Biochemist: Which surface of the target does this binder cover?

Structural biologist: A mostly helical patch of chorismate mutase from Calorimonas adulescens, rich in acidic side chains, with a few hydrophobic and basic ones among them.

Biochemist: The target sequence is: MGDERMVRGIRGATTCENTAASIEEAVMELTSAMMEENDVAPEDVACIIYSVTSDIDAVFPASCARKLGLNNVALLDVQEMAKPGDLHHCIRALMLVNTDKRQDEMRFVYLREAEALRPDKVGK

The 90-residue minibinder starts as: SEEKIEKLQKAIDKLKYLVENNKFLSEENKAILRALIRFFERALKKMKEDGGKRDFRPQVRAQQYAVKFFPNPGLEEVTAALKEALEVLQ

Backbone model:
């Protein structure tokens, strides 16, 4: 009752070039923005799953995210479903957090060319 | 406050100069530093919008960890400017 913290999901996406430096910059930017927009401290992050499109393979996104003090956080990198017509050079993130905020208060983060993936732009 | 906004802006300007001109930064260092600069730019924008009411200390804890990836020697100016920016947000 007095401990009303719940697990909530935060979605994010960005784009980058397929180089280690570009992926690192993009992942750190996206991950920090997802935490910032939702008032999430590193200790509140339960896990993050990063997916990459087939044209991104220069470095693991998870290794980039650890530079934000997420060394105790479960991180997983996966291949994104290869749907024809999907955005290229895309890194998506699903962050699970412990928070007292409601599901409808979660702020999803879409950066760079991944703004095309916003729910209000892909239809309902 | 206006004083904090001015301090953060100055630190951001110094970091932007250093990312392009410090000869000891590796490409990985530059990528990390650019991501940090974007964080500070987002924080500066929020400070201007809300008069400095937003508490950035949780995000500072995350970003402070990244400072460890700028080892001496040759990067003293970078670490000093990063600490200045982070101090404004604490």
């Amino acid at each position: 009752m007095g401990d009303e913290r719940m697990v909530r999901g935060i979605r994010g996406a960005t784009t980058c070039e397929n180089t280690a430096a570009s992926i690192e910059e993009a992942v750190m930017e996206l991950t920090s923005a997802m935490m910032e927009e939702n008032d999430v401290a590193p200790e509140d992050v339960a896990c993050i799953i990063y997916s990459v499109t087939s044209d991104i393979d220069a470095v693991f996104p998870a290794s980039c995210a650890r530079k934000l003090g997420l060394n105790n956080v479960a991180l997983l990198d996966v291949q994104e479903m290869a749907k024809p017509g999907d955005l290229h050079h895309c890194i998506r993130a699903l962050m699970l957090v412990n928070t007292d905020k409601r599901q409808d208060e979660m702020r999803f983060v879409y950066l760079r060319e991944a703004e095309a993936l916003r729910p209000d732009k892909v239809g309902k | 406050s206006e004083e904090k906004i001015e301090k953060l802006q100055k630190a951001i300007d110094k970091l932007k100069y250093l990312v392009e001109n410090n000869k000891f930064l590796s490409e990985e260092n530059k990528a990390i530093l650019r991501a940090l600069i974007r964080f500070f730019e987002r924080a500066l924008k929020k400070m201007k919008e809300d008069g400095g009411k937003r508490d950035f200390r949780p995000q500072v804890r995350a970003q402070q960890y990244a400072v460890k990836f700028f080892p001496n020697p040759g990067l003293e100016e970078v670490t000093a400017a990063l600490k200045e920016a982070l101090e404004v947000l604490q």

How do they meet?

Structural biologist: The binder's second helix lies along the target from A21 to E36, while a loop and its third helix reach the regions around target D39 and K67. All structures and outcomes here are in silico predictions from a model's assessment of the interface, not measurements.

Biochemist: Every mutation I name is in the binder. What does R61W do?

Structural biologist: R61, in the third helix, forms a salt bridge with target E43. Predicted binding is far weaker with tryptophan, so the starting design stays. The mutant has no reliable placement on the target, plausibly because that charge pair is gone.

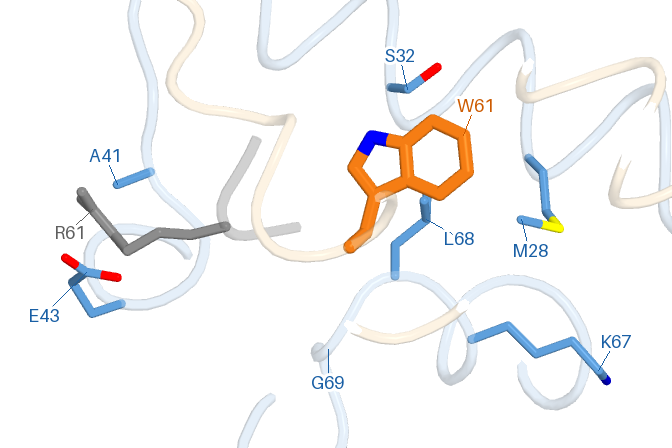
R61W overlaid on the earlier pose, with the old side chain gray, the new one orange, and target residues including A41 and E43 blue. Only one of the repeated predictions is pictured each time, with dashes for its possible hydrogen bonds; the discussion ignores those that don't recur across predictions.

Biochemist: What about E28R with A62K?

Structural biologist: Binder E28 pairs with target K67 but sits near the like-charged E24, and A62 rests against target P42 and L68. The mutant underperforms in silico and is dropped. R28 pairs with E24 but now lies near K67, while K62 reaches target S32, M35 and E36 and leaves P42. Fitting in a long lysine may cost more than those contacts repay, though either mutation could be responsible.

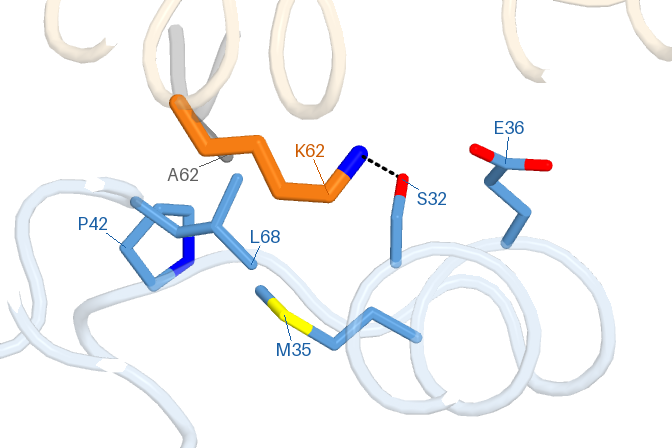
A62K with target S32, M35, E36, P42 and L68.

Biochemist: And R38E?

Structural biologist: R38, in the second helix, bridges to target E25 and E29, with the target's R112 nearby. The predicted loss is large, so the mutation is discarded. No dependable pose emerges, and I suspect the two target glutamates repel the new one.

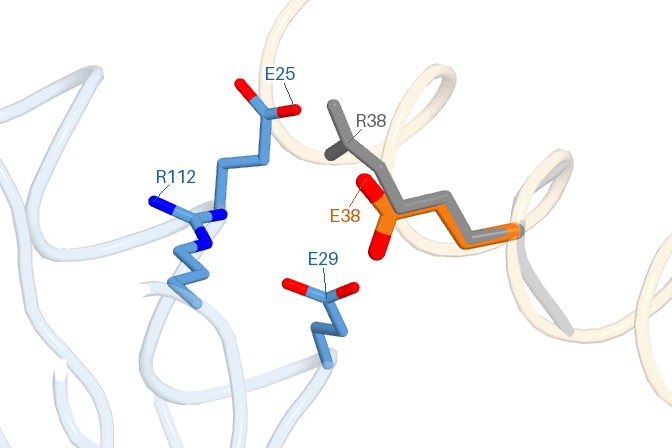
R38E overlaid on the earlier pose, beside target E25, E29 and R112.

Biochemist: How does A62S fare?

Structural biologist: This is again the alanine against target P42 and L68. Predicted binding is stronger, making this the best design so far. Serine keeps the P42 contact and hydrogen-bonds to the backbone of L68, so it probably helps by satisfying a polar group with little added bulk.

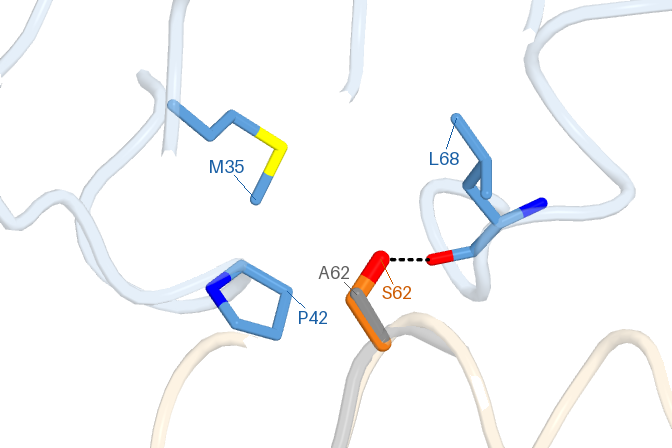
A62S with target M35, P42 and L68.

Biochemist: What happens when Q63Y is added to that?

Structural biologist: Binder Q63 only grazes target S32 and L68. The predicted effect is strongly negative, and glutamine stays. Tyrosine contacts both and hydrogen-bonds to S32, but binder I32 loses target K67, and S62 shifts its packing from target P42 to L68. The ring may gain its own contacts by disturbing the surrounding fit.

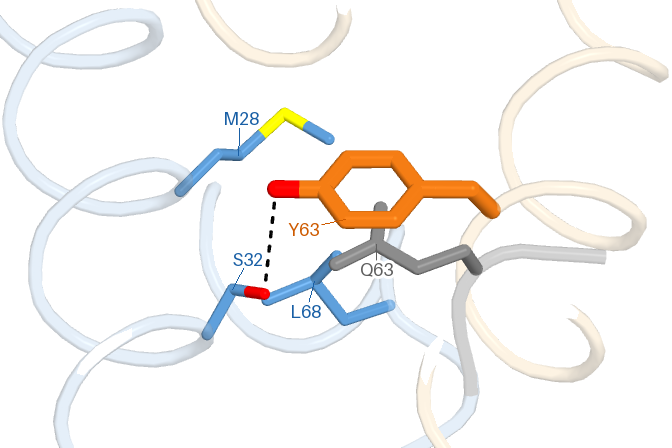
Q63Y with target M28, S32 and L68.

Biochemist: And E28D together with I32M?

Structural biologist: E28 has its salt bridge to target K67, and I32 lies against target E24, M28 and K67. This pair is expected to reduce affinity sharply and is set aside. Methionine keeps the same partners, whereas the shorter aspartate loses the bridge and remains near E24. Uncompensated repulsion is a plausible cause, but methionine may contribute.

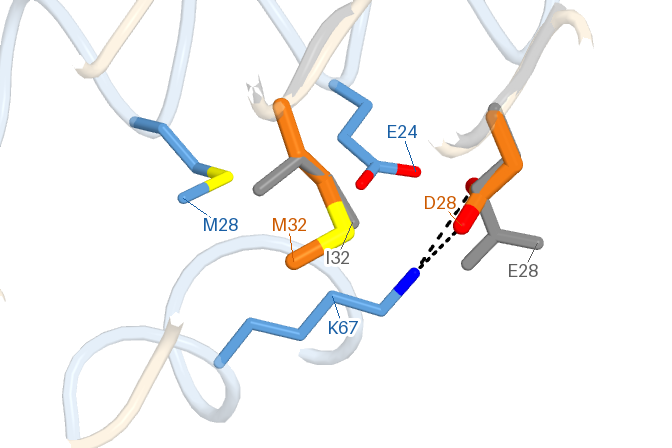
E28D and I32M with target E24, M28 and K67.

Biochemist: What do F56W and Y65V do?

Structural biologist: F56 just brushes target E36. Y65 lies on target K67, L68 and G69 and hydrogen-bonds to N71. The mutant outperforms the best design so far in silico, and both mutations carry forward. Tryptophan makes fuller contact with E36, valine keeps K67 and G69, and binder Q59 gains target M35, although A31 loses target E24. The larger ring may improve packing, but neither mutation can be credited alone.

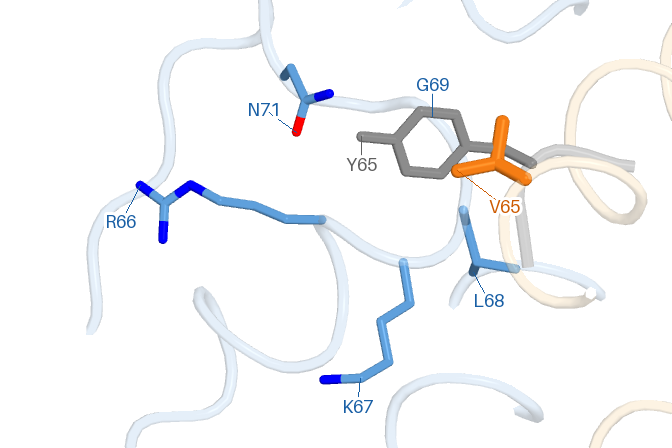
Y65V with target K67, L68, G69 and N71.

Biochemist: How about E27P with R38L?

Structural biologist: Binder E27 hardly reaches target A21, and R38 still bridges to target E25 and E29. There is a predicted gain, so both join the best design so far. Proline remains marginal to the interface, leucine rests against E29, and binder A31 recovers target E24. Those salt bridges appear dispensable here. Relief of repulsion from target R112 might help, as might proline near the start of a helix.

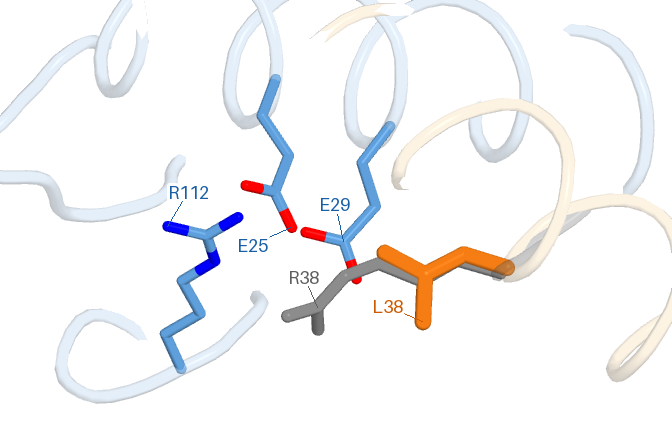
R38L with target E25, E29 and R112.

Biochemist: What comes of A31V plus V65M?

Structural biologist: A31 sits against target A21 and E24, and V65 against target K67 and G69. Predicted binding is much weaker, and neither is kept. V31 adds target E25 and M65 trades K67 for L68, while binder I32 and R34 lose target E24 and E25 respectively. The added bulk may nudge the second helix out of place.

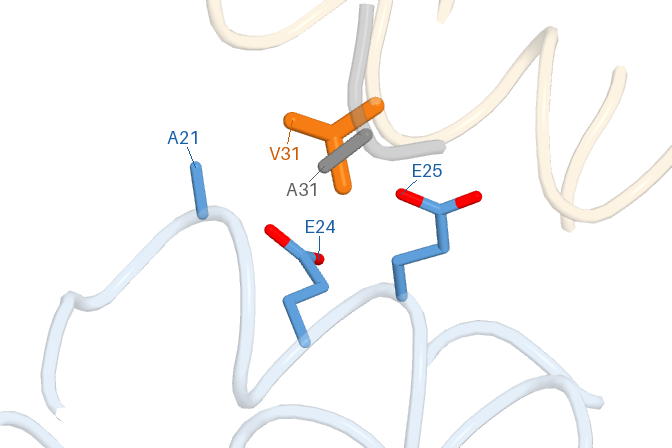
A31V with target A21, E24 and E25.

Biochemist: And S62F with F69Y?

Structural biologist: S62 touches target P42 and bonds to the L68 backbone, while F69 lies against target K67. The result is a large predicted loss, so the pair is dropped. F62 contacts target M35, P42, L68 and L70 without the hydrogen bond. Y69 keeps K67, but binder V65 loses it. Extra hydrophobic contact apparently cannot replace serine's fit, though the two mutations are not separated.

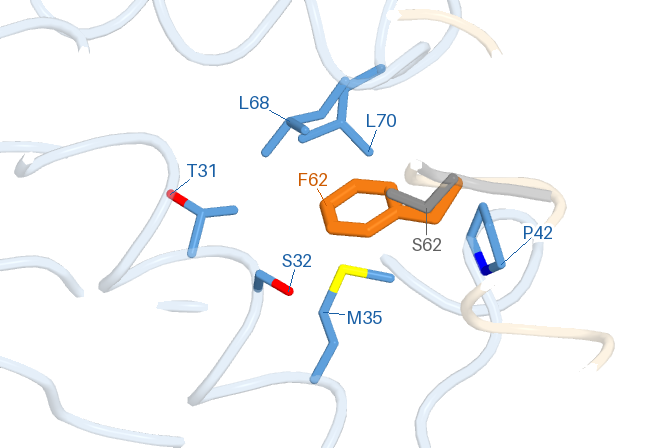
S62F with target M35, P42, L68 and L70.

Biochemist: What does K46E do?

Structural biologist: In the best design so far, K46 of the second helix pairs with target E37. Reversing the charge is expected to reduce affinity greatly, so lysine remains. The complex cannot be modelled with confidence, probably because an attraction has become a repulsion.

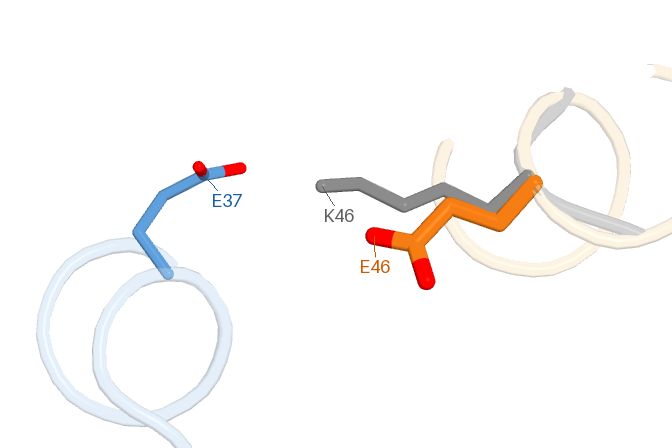
K46E overlaid on the earlier pose, beside target E37.

Biochemist: What about A35V and R61T?

Structural biologist: A35 nestles against target M28, and R61 pairs with target E43. The mutant underperforms badly in silico and is discarded. There is no trustworthy pose to inspect. Losing the salt bridge would fit the R61W result, although valine could also crowd M28.

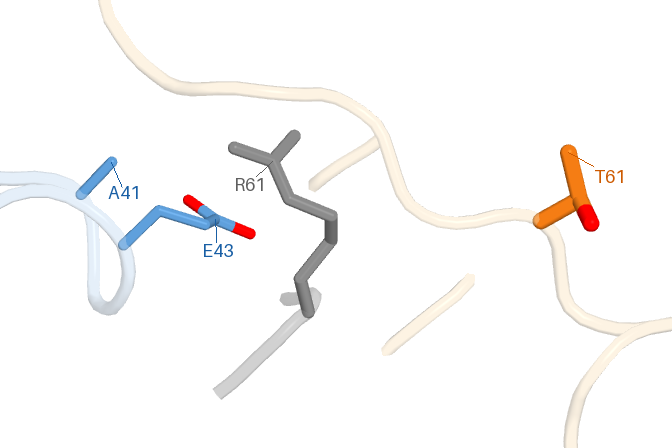
R61T overlaid on the earlier pose, beside target A41 and E43.

Biochemist: And L38A with R61L?

Structural biologist: L38 contacts target E29, and R61 again supplies the bridge to target E43. Predicted binding falls steeply, so both residues stay as they were. The binder's placement is again uncertain. Removing R61 is the common thread with R61W and R61T, but trimming the leucine may also cost packing.

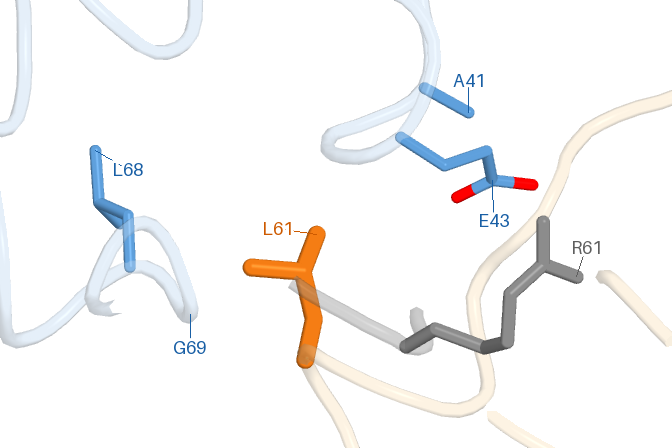
R61L with target A41, E43, L68 and G69.

Biochemist: How do R54K and S62T fare?

Structural biologist: R54, in the binder's loop, bridges to target D39 and hydrogen-bonds to the E36 backbone. S62 has target P42 and its bond to L68. The predicted effect is negative, and the pair is not kept. Lysine preserves both of arginine's interactions, while threonine touches P42 and L68 without the hydrogen bond. That suggests its extra methyl interferes, though it does not clear the lysine.

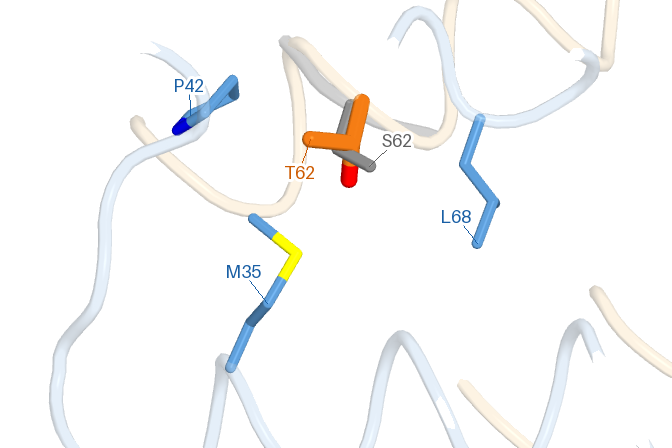
S62T with target M35, P42 and L68.

Biochemist: What about I32L with A35S?

Structural biologist: I32 fits against target E24, M28 and K67, and A35 shares M28. Predicted binding is weaker, leaving the best design so far unchanged. Leucine only skims those partners, serine retains M28, and binder A31 loses E24. Isoleucine's shape may matter, or a hydroxyl may suit the methionine poorly.

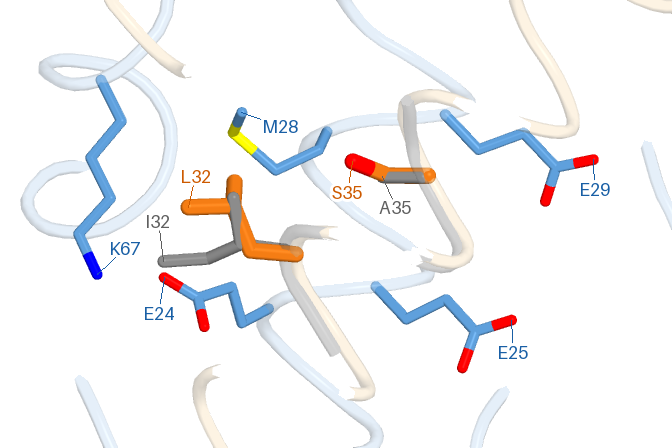
I32L and A35S with target E24, M28 and K67.

Biochemist: And Q59K?

Structural biologist: Q59, in the third helix, contacts target M35 and E36 and hydrogen-bonds to the V40 backbone. A large predicted loss follows, so glutamine stays. Lysine turns to target D39 and the E36 backbone, and binder R54 loses its own bond to that backbone. Some contacts appear elsewhere, but binder R42 loses its bond to target S32, and I32 loses target E24. The lysine seems to compete with R54 and unsettle an existing network.

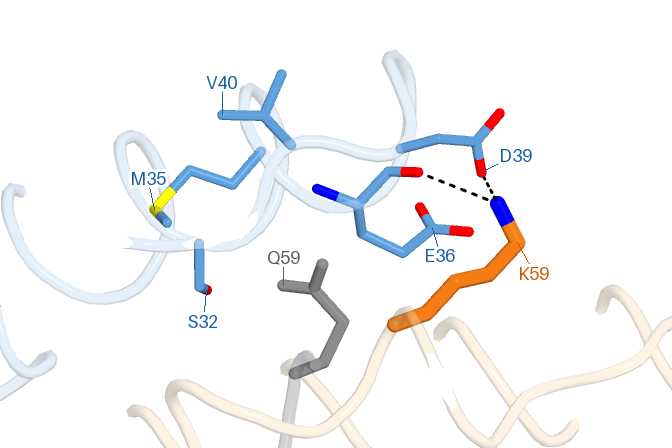
Q59K with target M35, E36, D39 and V40.

Biochemist: What happens with R54L and W56I?

Structural biologist: R54 holds target D39 and the E36 backbone, and W56 leans on E36. Together the mutations are expected to reduce affinity severely, and neither is retained. No convincing pose is found. Leucine cannot make arginine's polar interactions and isoleucine offers less surface than tryptophan, so both could contribute.

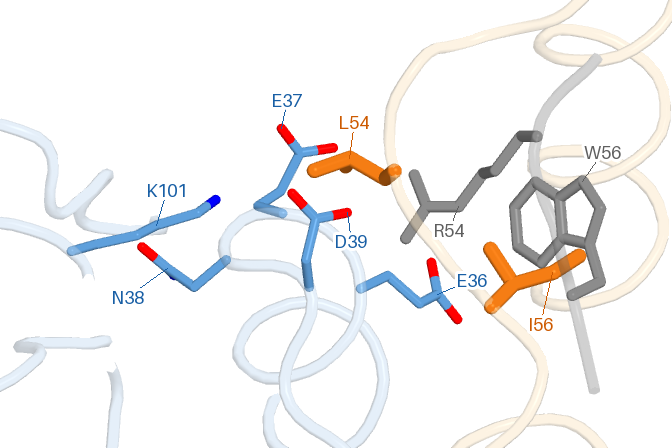
R54L and W56I overlaid on the earlier pose, near target E36, E37 and D39.

Biochemist: And R54E by itself?

Structural biologist: It replaces the same arginine at target D39 and E36. Predicted binding is far weaker, so R54 stays. Glutamate loses both interactions and puts a negative charge beside D39, which suggests this position needs a positive one.

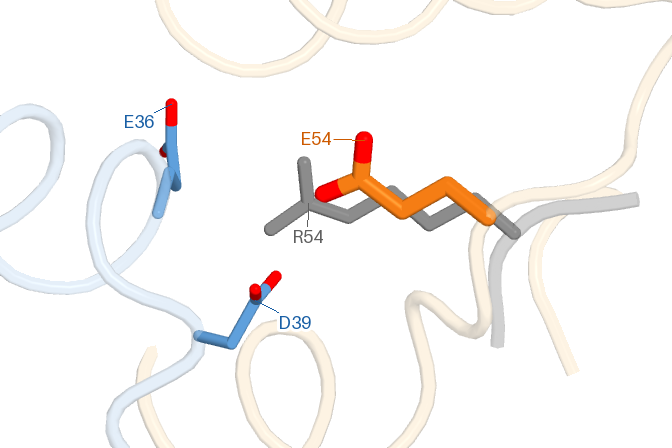
R54E with target E36 and D39.

Biochemist: What does S62W do?

Structural biologist: Serine sits against target P42, bonded to the L68 backbone. The mutant underperforms by a wide margin in silico and is dropped. Tryptophan contacts target S32 and L68, while binder P58 loses target A41 and Q59 loses target M35 and V40. The ring probably wedges that part of the third helix away.

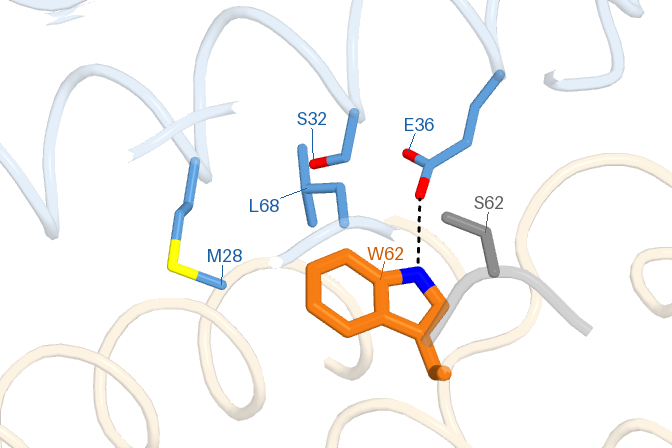
S62W with the old binder overlaid on the new pose, near target M28, S32, E36 and L68.

Biochemist: Which design is best overall?

Structural biologist: The one carrying E27P, R38L, F56W, A62S and Y65V. Its predicted binding is far stronger than the starting design's, and its interface is modelled with confidence.

Its sequence is: SEEKIEKLQKAIDKLKYLVENNKFLSPENKAILRALILFFERALKKMKEDGGKRDWRPQVRSQQVAVKFFPNPGLEEVTAALKEALEVLQ

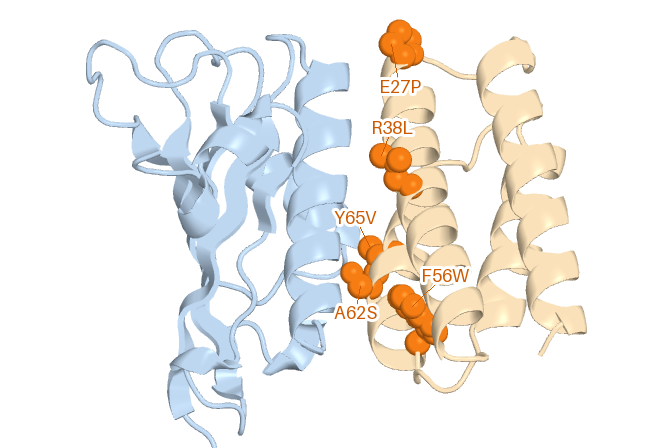
The whole final complex, with the target pale blue, the binder pale orange, and side chains that differ from the start as orange spheres.

Biochemist: So what does this target want from a binder?

Structural biologist: The predictions favor positive side chains facing its acidic stretch: binder K46 at target E37, R54 at D39 and R61 at E43. Binder R42 also pairs with target E36, though no mutant tests it. Positive charge is not favored everywhere, since position 59 prefers glutamine, bonded to the target's V40 backbone, and leucine serves at 38.

For packing, they favor isoleucine at binder 32 and alanines at 31 and 35, around target E24 and M28, along with tryptophan at 56 against target E36 and valine at 65 against target K67. Those preferences all come from paired mutations. The clearest single predicted gain is serine at 62, small and able to bond to the target's L68 backbone.

They disfavor acids at binder 38, 46 and 54, removal of R61, and bulky rings at 62 or 63, where new contacts come at the expense of existing ones.